Antibody changes against a bacterial EF-hand domain-containing protein

The target was an EF-hand domain-containing protein from Pseudomonadota, possibly a single domain of it, and the binder was an antibody Fv.

Target: MKTYEGKRSIDGLLVTVDGRPLPEHYEVKQFTSWGFEWTYEGTSPQQLALAILYDHLGDKERAIRLSEPFMKKIVADMDNDWTLTAEEIDAALREIGRK

Starting Fv: VH: EVQLVESGGGLVQPGGSLRLSCAASGFDLDIRRVHWVRQAPGKGLEWVGALRSVLPSRYNSNLKSRFTISRDTSKNTVYLQMNSLRAEDTAVYYCARKVGESPSLPLEYWGQGTLVTVSS VL: DIQMTQSPSSLSASVGDRVTITCRASESILYFLSWYQQKPGKAPKLLIYNANNLQSGVPSRFSGSGSGTDFTLTISSLQPEDFATYYCKQDLSSPRTFGQGTKVEIK

This is the structural model for those sequences.
Amino acid sequence: MKTYEGKRSIDGLLVTVDGRPLPEHYEVKQFTSWGFEWTYEGTSPQQLALAILYDHLGDKERAIRLSEPFMKKIVADMDNDWTLTAEEIDAALREIGRK
Amino acid sequence: EVQLVESGGGLVQPGGSLRLSCAASGFDLDIRRVHWVRQAPGKGLEWVGALRSVLPSRYNSNLKSRFTISRDTSKNTVYLQMNSLRAEDTAVYYCARKVGESPSLPLEYWGQGTLVTVSS
Amino acid sequence: DIQMTQSPSSLSASVGDRVTITCRASESILYFLSWYQQKPGKAPKLLIYNANNLQSGVPSRFSGSGSGTDFTLTISSLQPEDFATYYCKQDLSSPRTFGQGTKVEIK
């Protein structure tokens, strides 16, 4: 079961998937040049949403399309240290789709 | 203008249940978290839990089996369902929310609170 | 869970005094700490967020400092309206936790 994590430190932000750094995936879509952010709505939080969704789904077009609602409903609600499992992502996407 | 108004407090017997309401105006509950915080008479503040938009709500570790946070977006209202109430649950219950565009979003807006008394 | 310990539990002070309240976290919370003021019968009011940022509308006599595990709220010249109970809260992770509170009373 794949697990995504984000942590803040004095030296910066660390976002991982199963302990390895999560790429920003600018080659899929670039929303920002400032890297990842979370806990609020914005282009850096949308970049995090995109990167998580692309890594999880493996589908560029779906990741781009879902990045905004996922940013608004998941990434904006994250704590400053957070964990998100593949199972939670799937549940969240089902809820987003119902709307 | 952001406003939060709690209601539904009152006297309830031990073992009983009560549902509190937090009516919100000035923001859309679908995209923002509301927290519940309680304060027993003469005591400090205790975080109860936080609503999330689509993921399961978060709870104080000691309360999660008995308390449930939910919402009705058509009424712009957040609920706190309290079951198996005990005397130590006697408190003023506040709803509060975070607002802002930065990574740290403290509880900026608070309601006035509603009193729950659990007594025989 | 991250425990927040405030000290002192209470203090007596006169108008014009410099007041210092401390808050210690059981593990590093970086700078994710907020301070609240509460007067009897009222909801808490946010004073400071991210350890040292003053909330809009809060007088400049309030200041915060610290990072990691040790944090301080300072009132540079106590005013009559500042007699209240003060709480810290960690904002790093759930469950959110408050300190026990510090009551500031008239000497």

The site ran from a helical stretch of the target at Lys72–Asp77 into the loop at Met78–Asn80, flanked by Arg8–Ile10, Thr39–Glu41 and Glu88. Numbering is sequential along each chain. All structures and binding outcomes here were computed, and none was measured. Each mutant was compared with the parent sequence, meaning the best design up to that point.

1. Heavy Arg33→Lys/light Phe32→Pro. The arginine had contacted target Asp77 and Asp79, and the phenylalanine had rested against target Arg8 and Asn80. The mutant was predicted to bind worse, and could not be placed reliably. Losing the aromatic surface may have mattered, though the two changes could not be separated.

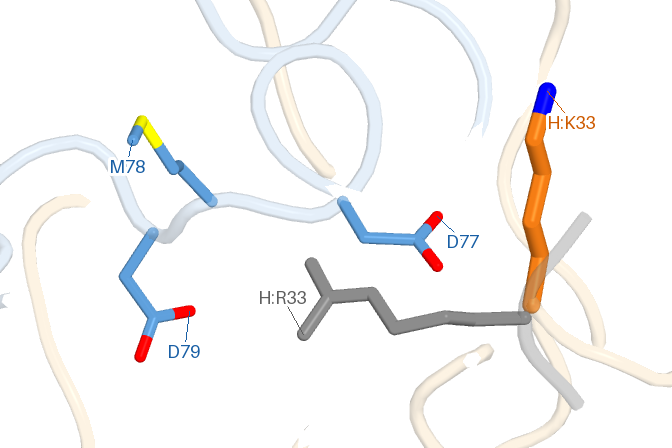
Heavy Arg33→Lys beside target Asp77, Met78 and Asp79, with the old side chain gray, the new one orange and the target blue. Here and below, any dashes link polar atoms that lie close in one sampled model; the text follows the consensus of the predictions, so the two can differ.

2. Heavy Gly100→Tyr/Ser102→Arg. Both old residues had only grazed the target around Tyr40. Predicted binding was far better, and this became the parent sequence. Heavy Tyr100 packed against target Ala76 and Asp77, hydrogen-bonded to Asp77 and paired backbones with Glu41, while heavy Arg102 stayed peripheral. The tyrosine probably filled unused space between two target segments, although it was not tested alone.

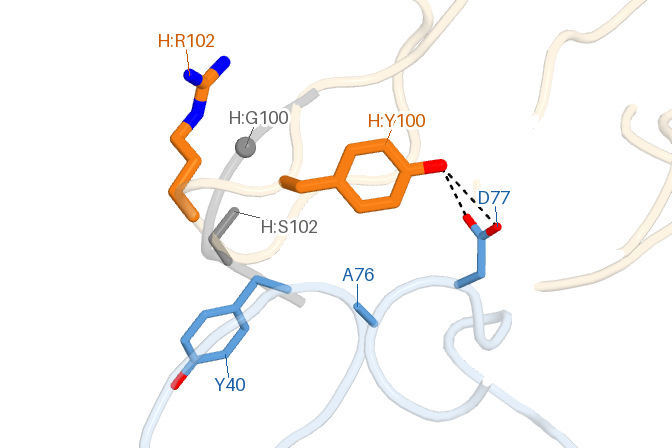
Heavy Gly100→Tyr/Ser102→Arg near target Tyr40, Ala76 and Asp77, with the old binder superposed on the new pose.

3. Heavy Arg32→Leu/Lys98→Gly. The arginine had formed a salt bridge with target Glu41, and the lysine had hydrogen-bonded to the backbone of target Thr39 and Ala76. This pair was predicted to bind far worse. Neither replacement kept those bonds, and heavy Tyr100 lost its backbone pairing, suggesting that the basic side chains helped seat the loops.

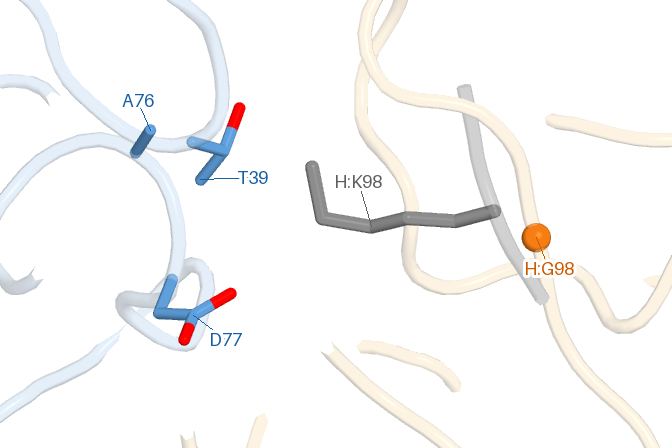
Heavy Lys98→Gly with target Thr39, Ala76 and Asp77.

4. Heavy Leu55→Ile/light Leu30→Gln. The heavy leucine had lain against target Ile74 and Glu88, the light one against target Arg8 and Ser9. Predicted binding was essentially unchanged, so the parent sequence stayed. Isoleucine kept the same partners and glutamine bonded to the target Arg8 backbone, so both positions seemed tolerant.

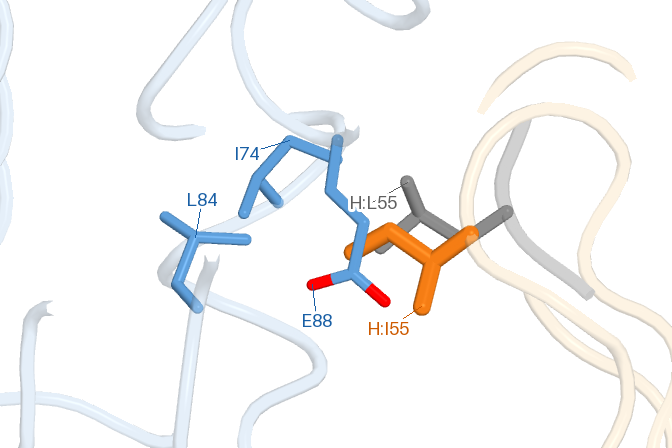
Heavy Leu55→Ile with target Ile74, Leu84 and Glu88.

5. Heavy Arg32→Tyr/Tyr100→Asp/light Asp91→Asn. Heavy Arg32 had paired with target Glu41, heavy Tyr100 had bridged Glu41 and Ala76–Asp77, and light Asp91 had offered a backbone bond to target Asn80. The prediction was for far worse binding, with no dependable pose. Removing a positive charge and adding a negative one near two target carboxylates was plausibly unfavorable.

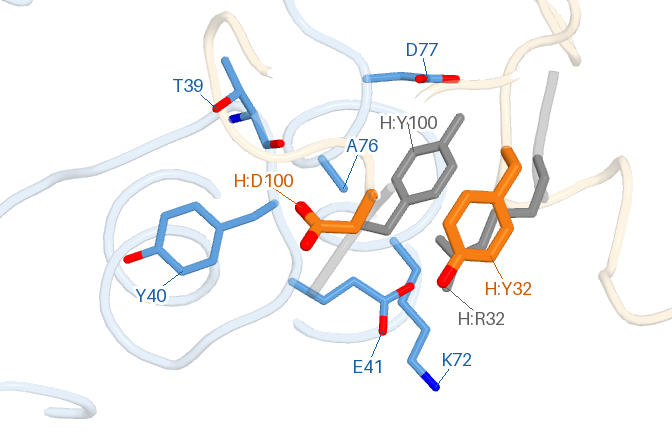
Heavy Tyr100→Asp/Arg32→Tyr superposed on the parent pose, near target Tyr40, Glu41, Ala76 and Asp77.

6. Heavy Arg33→Ser/Leu55→Pro. The arginine by now formed a salt bridge with target Asp77, and the leucine still met target Ile74 and Glu88. The mutant was predicted to bind better and became the parent sequence. Serine hydrogen-bonded to target Asp77, while proline only brushed Glu88. Smaller residues may have eased the fit, but the contacts offered no clear explanation.

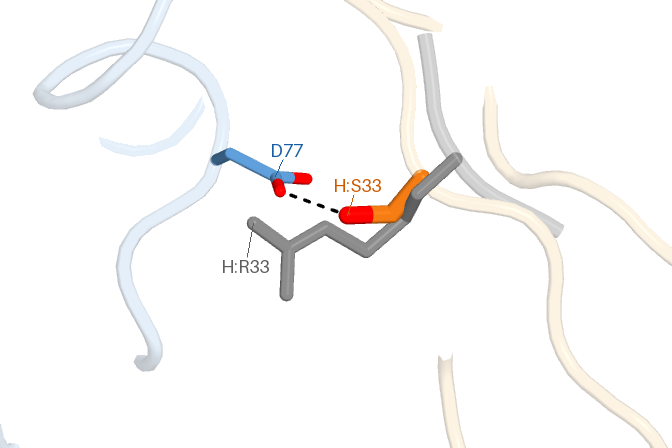
Heavy Arg33→Ser beside target Asp77.

7. Heavy Ser53→Tyr/Val54→Leu/Ser104→Tyr. Heavy Ser53 had bonded to the target Lys73 backbone, heavy Val54 had nestled among target Lys73, Ile74, Ala91 and Ala92, and heavy Ser104 had bonded through its backbone to target Thr39. Far worse binding was predicted, and no convincing complex emerged. All three changes added bulk, so crowding was a likely cause.

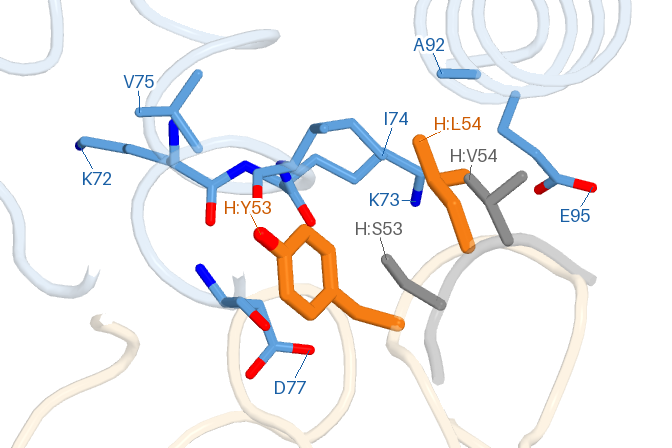
Heavy Val54→Leu/Ser53→Tyr superposed on the parent pose, near target Lys73, Ile74, Asp77 and Ala92.

8. Heavy Tyr100→Leu/light Arg96→Ile. The tyrosine had engaged target Glu41, Ala76 and Asp77, and the arginine had formed a salt bridge with target Asp79. This mutant was predicted to bind far worse. Leucine scarcely reached the target and isoleucine made no lasting contact. Aliphatic side chains apparently could not replace polar ones on this acidic surface.

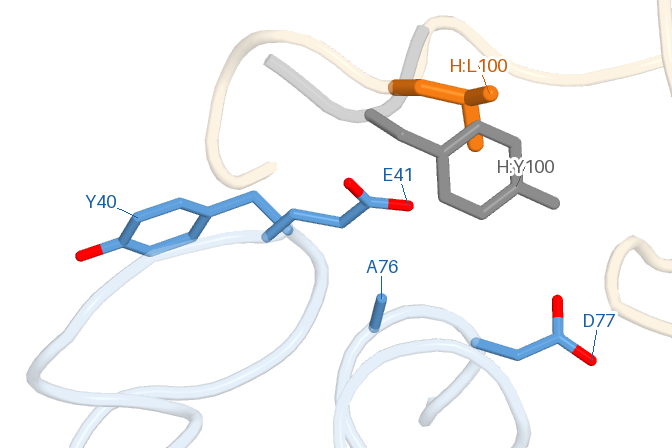
Heavy Tyr100→Leu with target Tyr40, Glu41, Ala76 and Asp77.

9. Heavy Tyr100→Phe/Ser104→Arg. The tyrosine side chain had hydrogen-bonded to target Asp77, and the serine backbone to target Thr39. Binding came out far worse in the prediction, and the pose was uncertain. The missing hydroxyl, the bulky arginine or both could have been responsible.

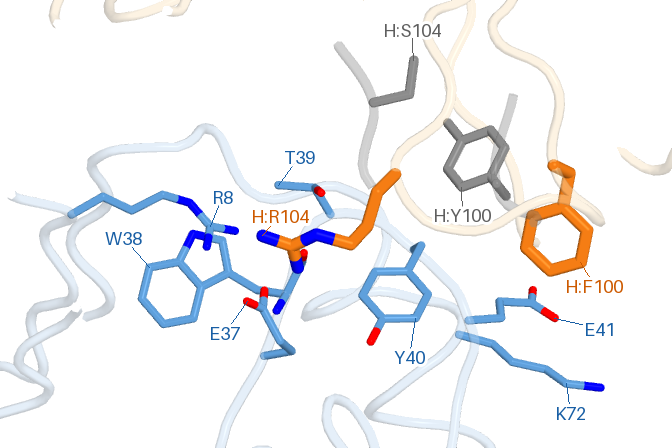
Heavy Tyr100→Phe/Ser104→Arg superposed on the parent pose, near target Arg8, Thr39, Tyr40 and Glu41.

10. Heavy Ser33→Lys/Ser104→Arg/light Leu92→Lys. The serines had bonded to target Asp77 and Thr39, respectively, and the leucine had paired backbones with target Asn80 and Asp81. The mutant was predicted to bind far worse. Light Lys92 gained a salt bridge to target Asp81 and heavy Lys33 reached Asp77, but heavy Arg104 lost the Thr39 bond. As in mutants 7 and 9, a large residue at heavy 104 was suspect.

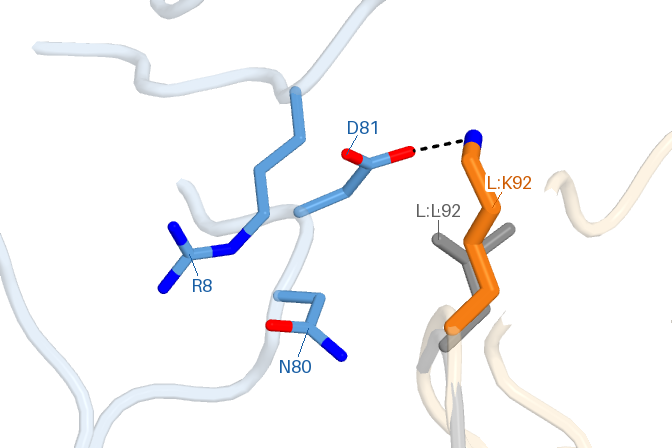
Light Leu92→Lys with target Arg8, Asn80 and Asp81.

11. Heavy Asp30→Ser/Ser53→Thr/light Leu92→Tyr. The aspartate had paired with target Lys73 and Lys99 but lay close to Glu95. The serine had bonded to the target Lys73 backbone, and the leucine had met target Asn80 and Asp81. Better binding was predicted, making this the parent sequence. Heavy Ser30 kept a backbone bond to target Lys73, heavy Thr53 added packing and hydrogen bonds at Asp77, and light Tyr92 linked Asn80 to the Arg8 backbone. These additions, with relief of the Glu95 repulsion, may have outweighed the lost salt bridges.

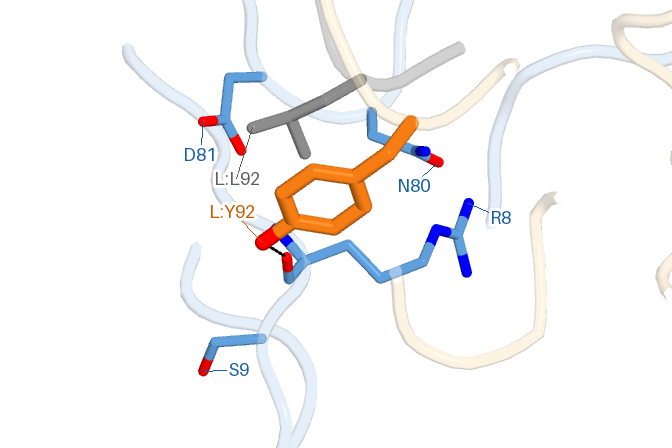
Light Leu92→Tyr with target Arg8, Ser9, Asn80 and Asp81.

12. Heavy Ser33→Gly/Pro106→Ala. The serine had hydrogen-bonded to target Asp77, while the proline had made no persistent contact. The pair was predicted to bind better and was carried forward. Glycine only skimmed target Asp77 and alanine stayed clear, so the contacts did not explain the gain. Altered loop flexibility was one possibility.

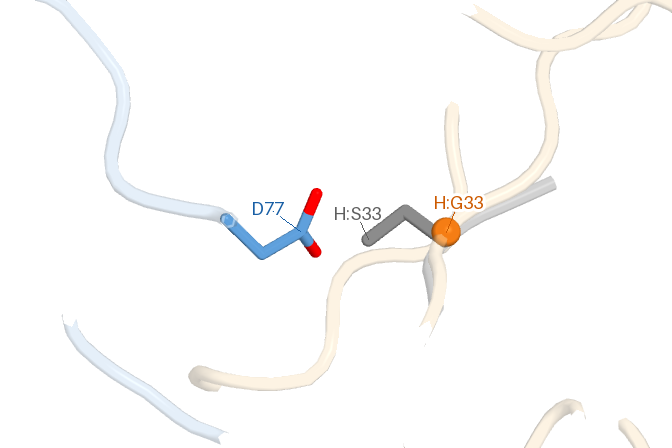
Heavy Ser33→Gly beside target Asp77.

13. Heavy Leu105→Lys/light Arg96→Val. The leucine had rested on target Thr39, and the arginine had paired with target Asp79. Predicted binding was worse. Lysine kept the Thr39 contact and took up a salt bridge to Asp79, but valine lost touch with the target and light Ser94 lost its Asp79 bond. The placement of the positive charge seemed to matter.

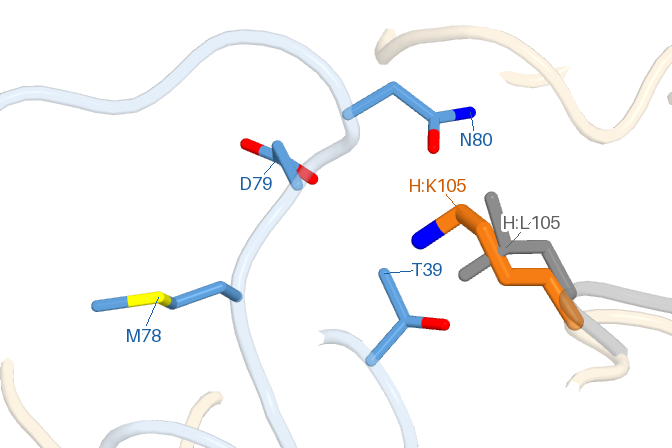
Heavy Leu105→Lys with target Thr39, Met78, Asp79 and Asn80.

14. Heavy Ile31→Glu/light Tyr92→Gln. Isoleucine had packed against target Lys73, and tyrosine had linked target Arg8 and Asn80. The mutant was predicted to bind worse. Glutamate paired with target Lys99 and glutamine bonded to Asn80 and Asp81, which apparently did not make up for the lost packing and the Arg8 link.

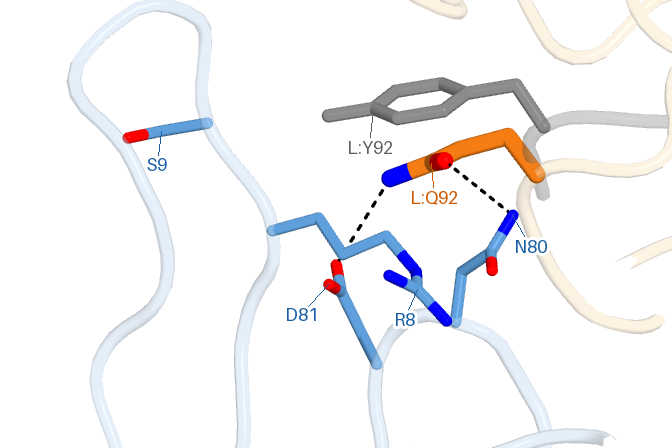
Light Tyr92→Gln with target Arg8, Ser9, Asn80 and Asp81.

15. Heavy Leu29→Val/Ile31→Leu/Thr53→Pro. The leucine had made no stable contact, the isoleucine had leaned on target Lys73, and the threonine had bonded to target Lys73 and Asp77. Worse binding was predicted. Packing survived at heavy 31 and 53, but proline, with neither hydroxyl nor backbone NH, lost both hydrogen bonds, a likely cost.

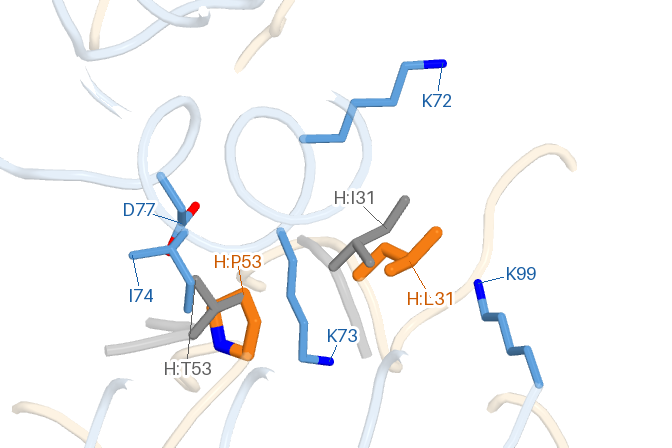
Heavy Thr53→Pro/Ile31→Leu near target Lys73, Ile74 and Asp77.

16. Light Phe32→Ile/Asp91→Trp. The phenylalanine had covered target Arg8 and Asn80, and the aspartate had only grazed Asn80. This combination was predicted to bind worse. Tryptophan bonded to target Asp79, but isoleucine reached only Asn80, and light Tyr92 and Ser94 each lost a bond. Together with mutant 1, this suggested that target Arg8 preferred an aromatic neighbor.

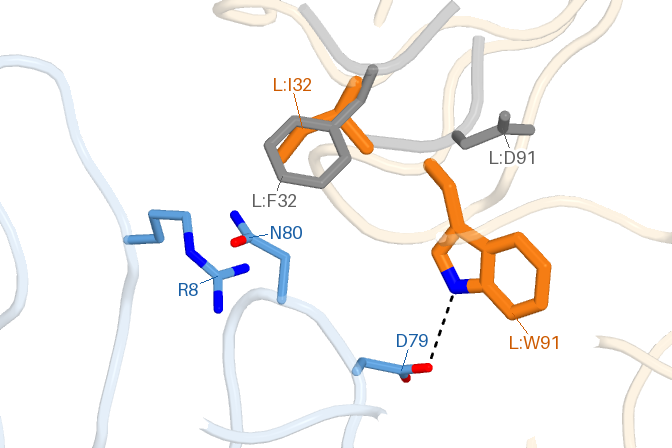
Light Phe32→Ile/Asp91→Trp with target Arg8, Asp79 and Asn80.

17. Heavy Arg32→Asn/Thr53→Glu/Glu101→Gln. The arginine had held target Glu41 and the Lys72 backbone, the threonine had bonded to target Lys73 and Asp77, and the glutamate had been marginal. Predicted binding was far worse. Asparagine kept neither bond, and glutamine made no steady contact. Heavy Glu53 paired with target Lys73 but approached Glu95, and heavy 30, 31 and 54 lost contacts, suggesting a looser hold on the helix.

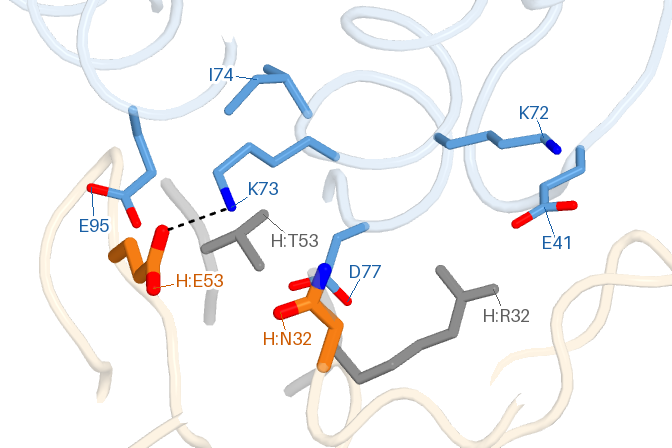
Heavy Thr53→Glu/Arg32→Asn near target Glu41, Lys73, Asp77 and Glu95.

18. Heavy Arg52→Ile/Leu105→Trp. The arginine had bonded to the target Asp77 backbone and paired with Asp79, while the leucine had lain on target Thr39. The mutant was predicted to bind far worse. Tryptophan spread over target Thr39 and Asp77–Asp79, and isoleucine merely packed on Asp77. The extra surface probably could not offset the lost salt bridge, and may itself have crowded the loop.

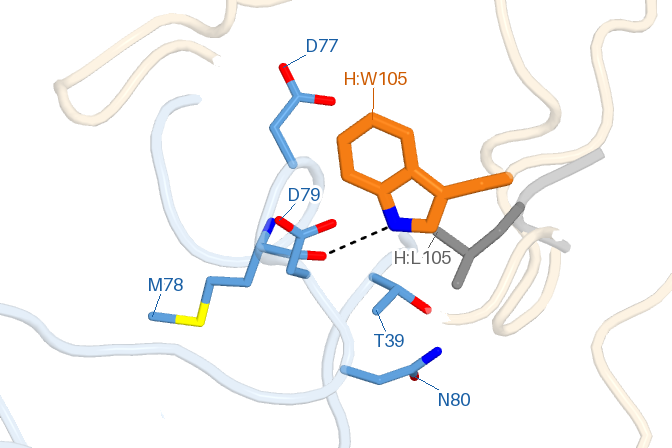
Heavy Leu105→Trp with target Thr39, Asp77, Met78, Asp79 and Asn80.

Mutant 12 was the best overall, with a confidently modelled interface and far better predicted binding than the start. It carried heavy Asp30→Ser/Arg33→Gly/Ser53→Thr/Leu55→Pro/Gly100→Tyr/Ser102→Arg/Pro106→Ala/light Leu92→Tyr.

Final Fv: VH: EVQLVESGGGLVQPGGSLRLSCAASGFDLSIRGVHWVRQAPGKGLEWVGALRTVPPSRYNSNLKSRFTISRDTSKNTVYLQMNSLRAEDTAVYYCARKVYERPSLALEYWGQGTLVTVSS VL: DIQMTQSPSSLSASVGDRVTITCRASESILYFLSWYQQKPGKAPKLLIYNANNLQSGVPSRFSGSGSGTDFTLTISSLQPEDFATYYCKQDYSSPRTFGQGTKVEIK

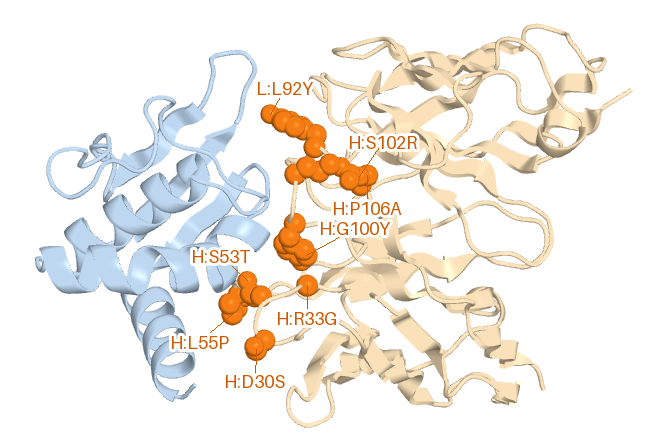
The final complex, with the target pale blue, the binder pale orange and side chains that differ from the start as orange spheres.

Because changes always came in groups, preferences at single positions remained inferences. The predictions favored tyrosine at heavy 100 and a small hydroxyl residue at heavy 53, both engaging target Asp77. They favored basic side chains at heavy 32 for target Glu41, at heavy 98 for the Thr39 and Ala76 backbone, and at heavy 52 and light 96 for Asp79. Aromatics at light 32 and 92 suited target Arg8 and Asn80, while aliphatic residues at heavy 31, 54 and 105 met Lys73, Ile74 and Thr39. The predictions disfavored bulk at heavy 33, 53 and 104, acidic residues near target Asp77 or Glu95, and trading established contacts for new salt bridges elsewhere.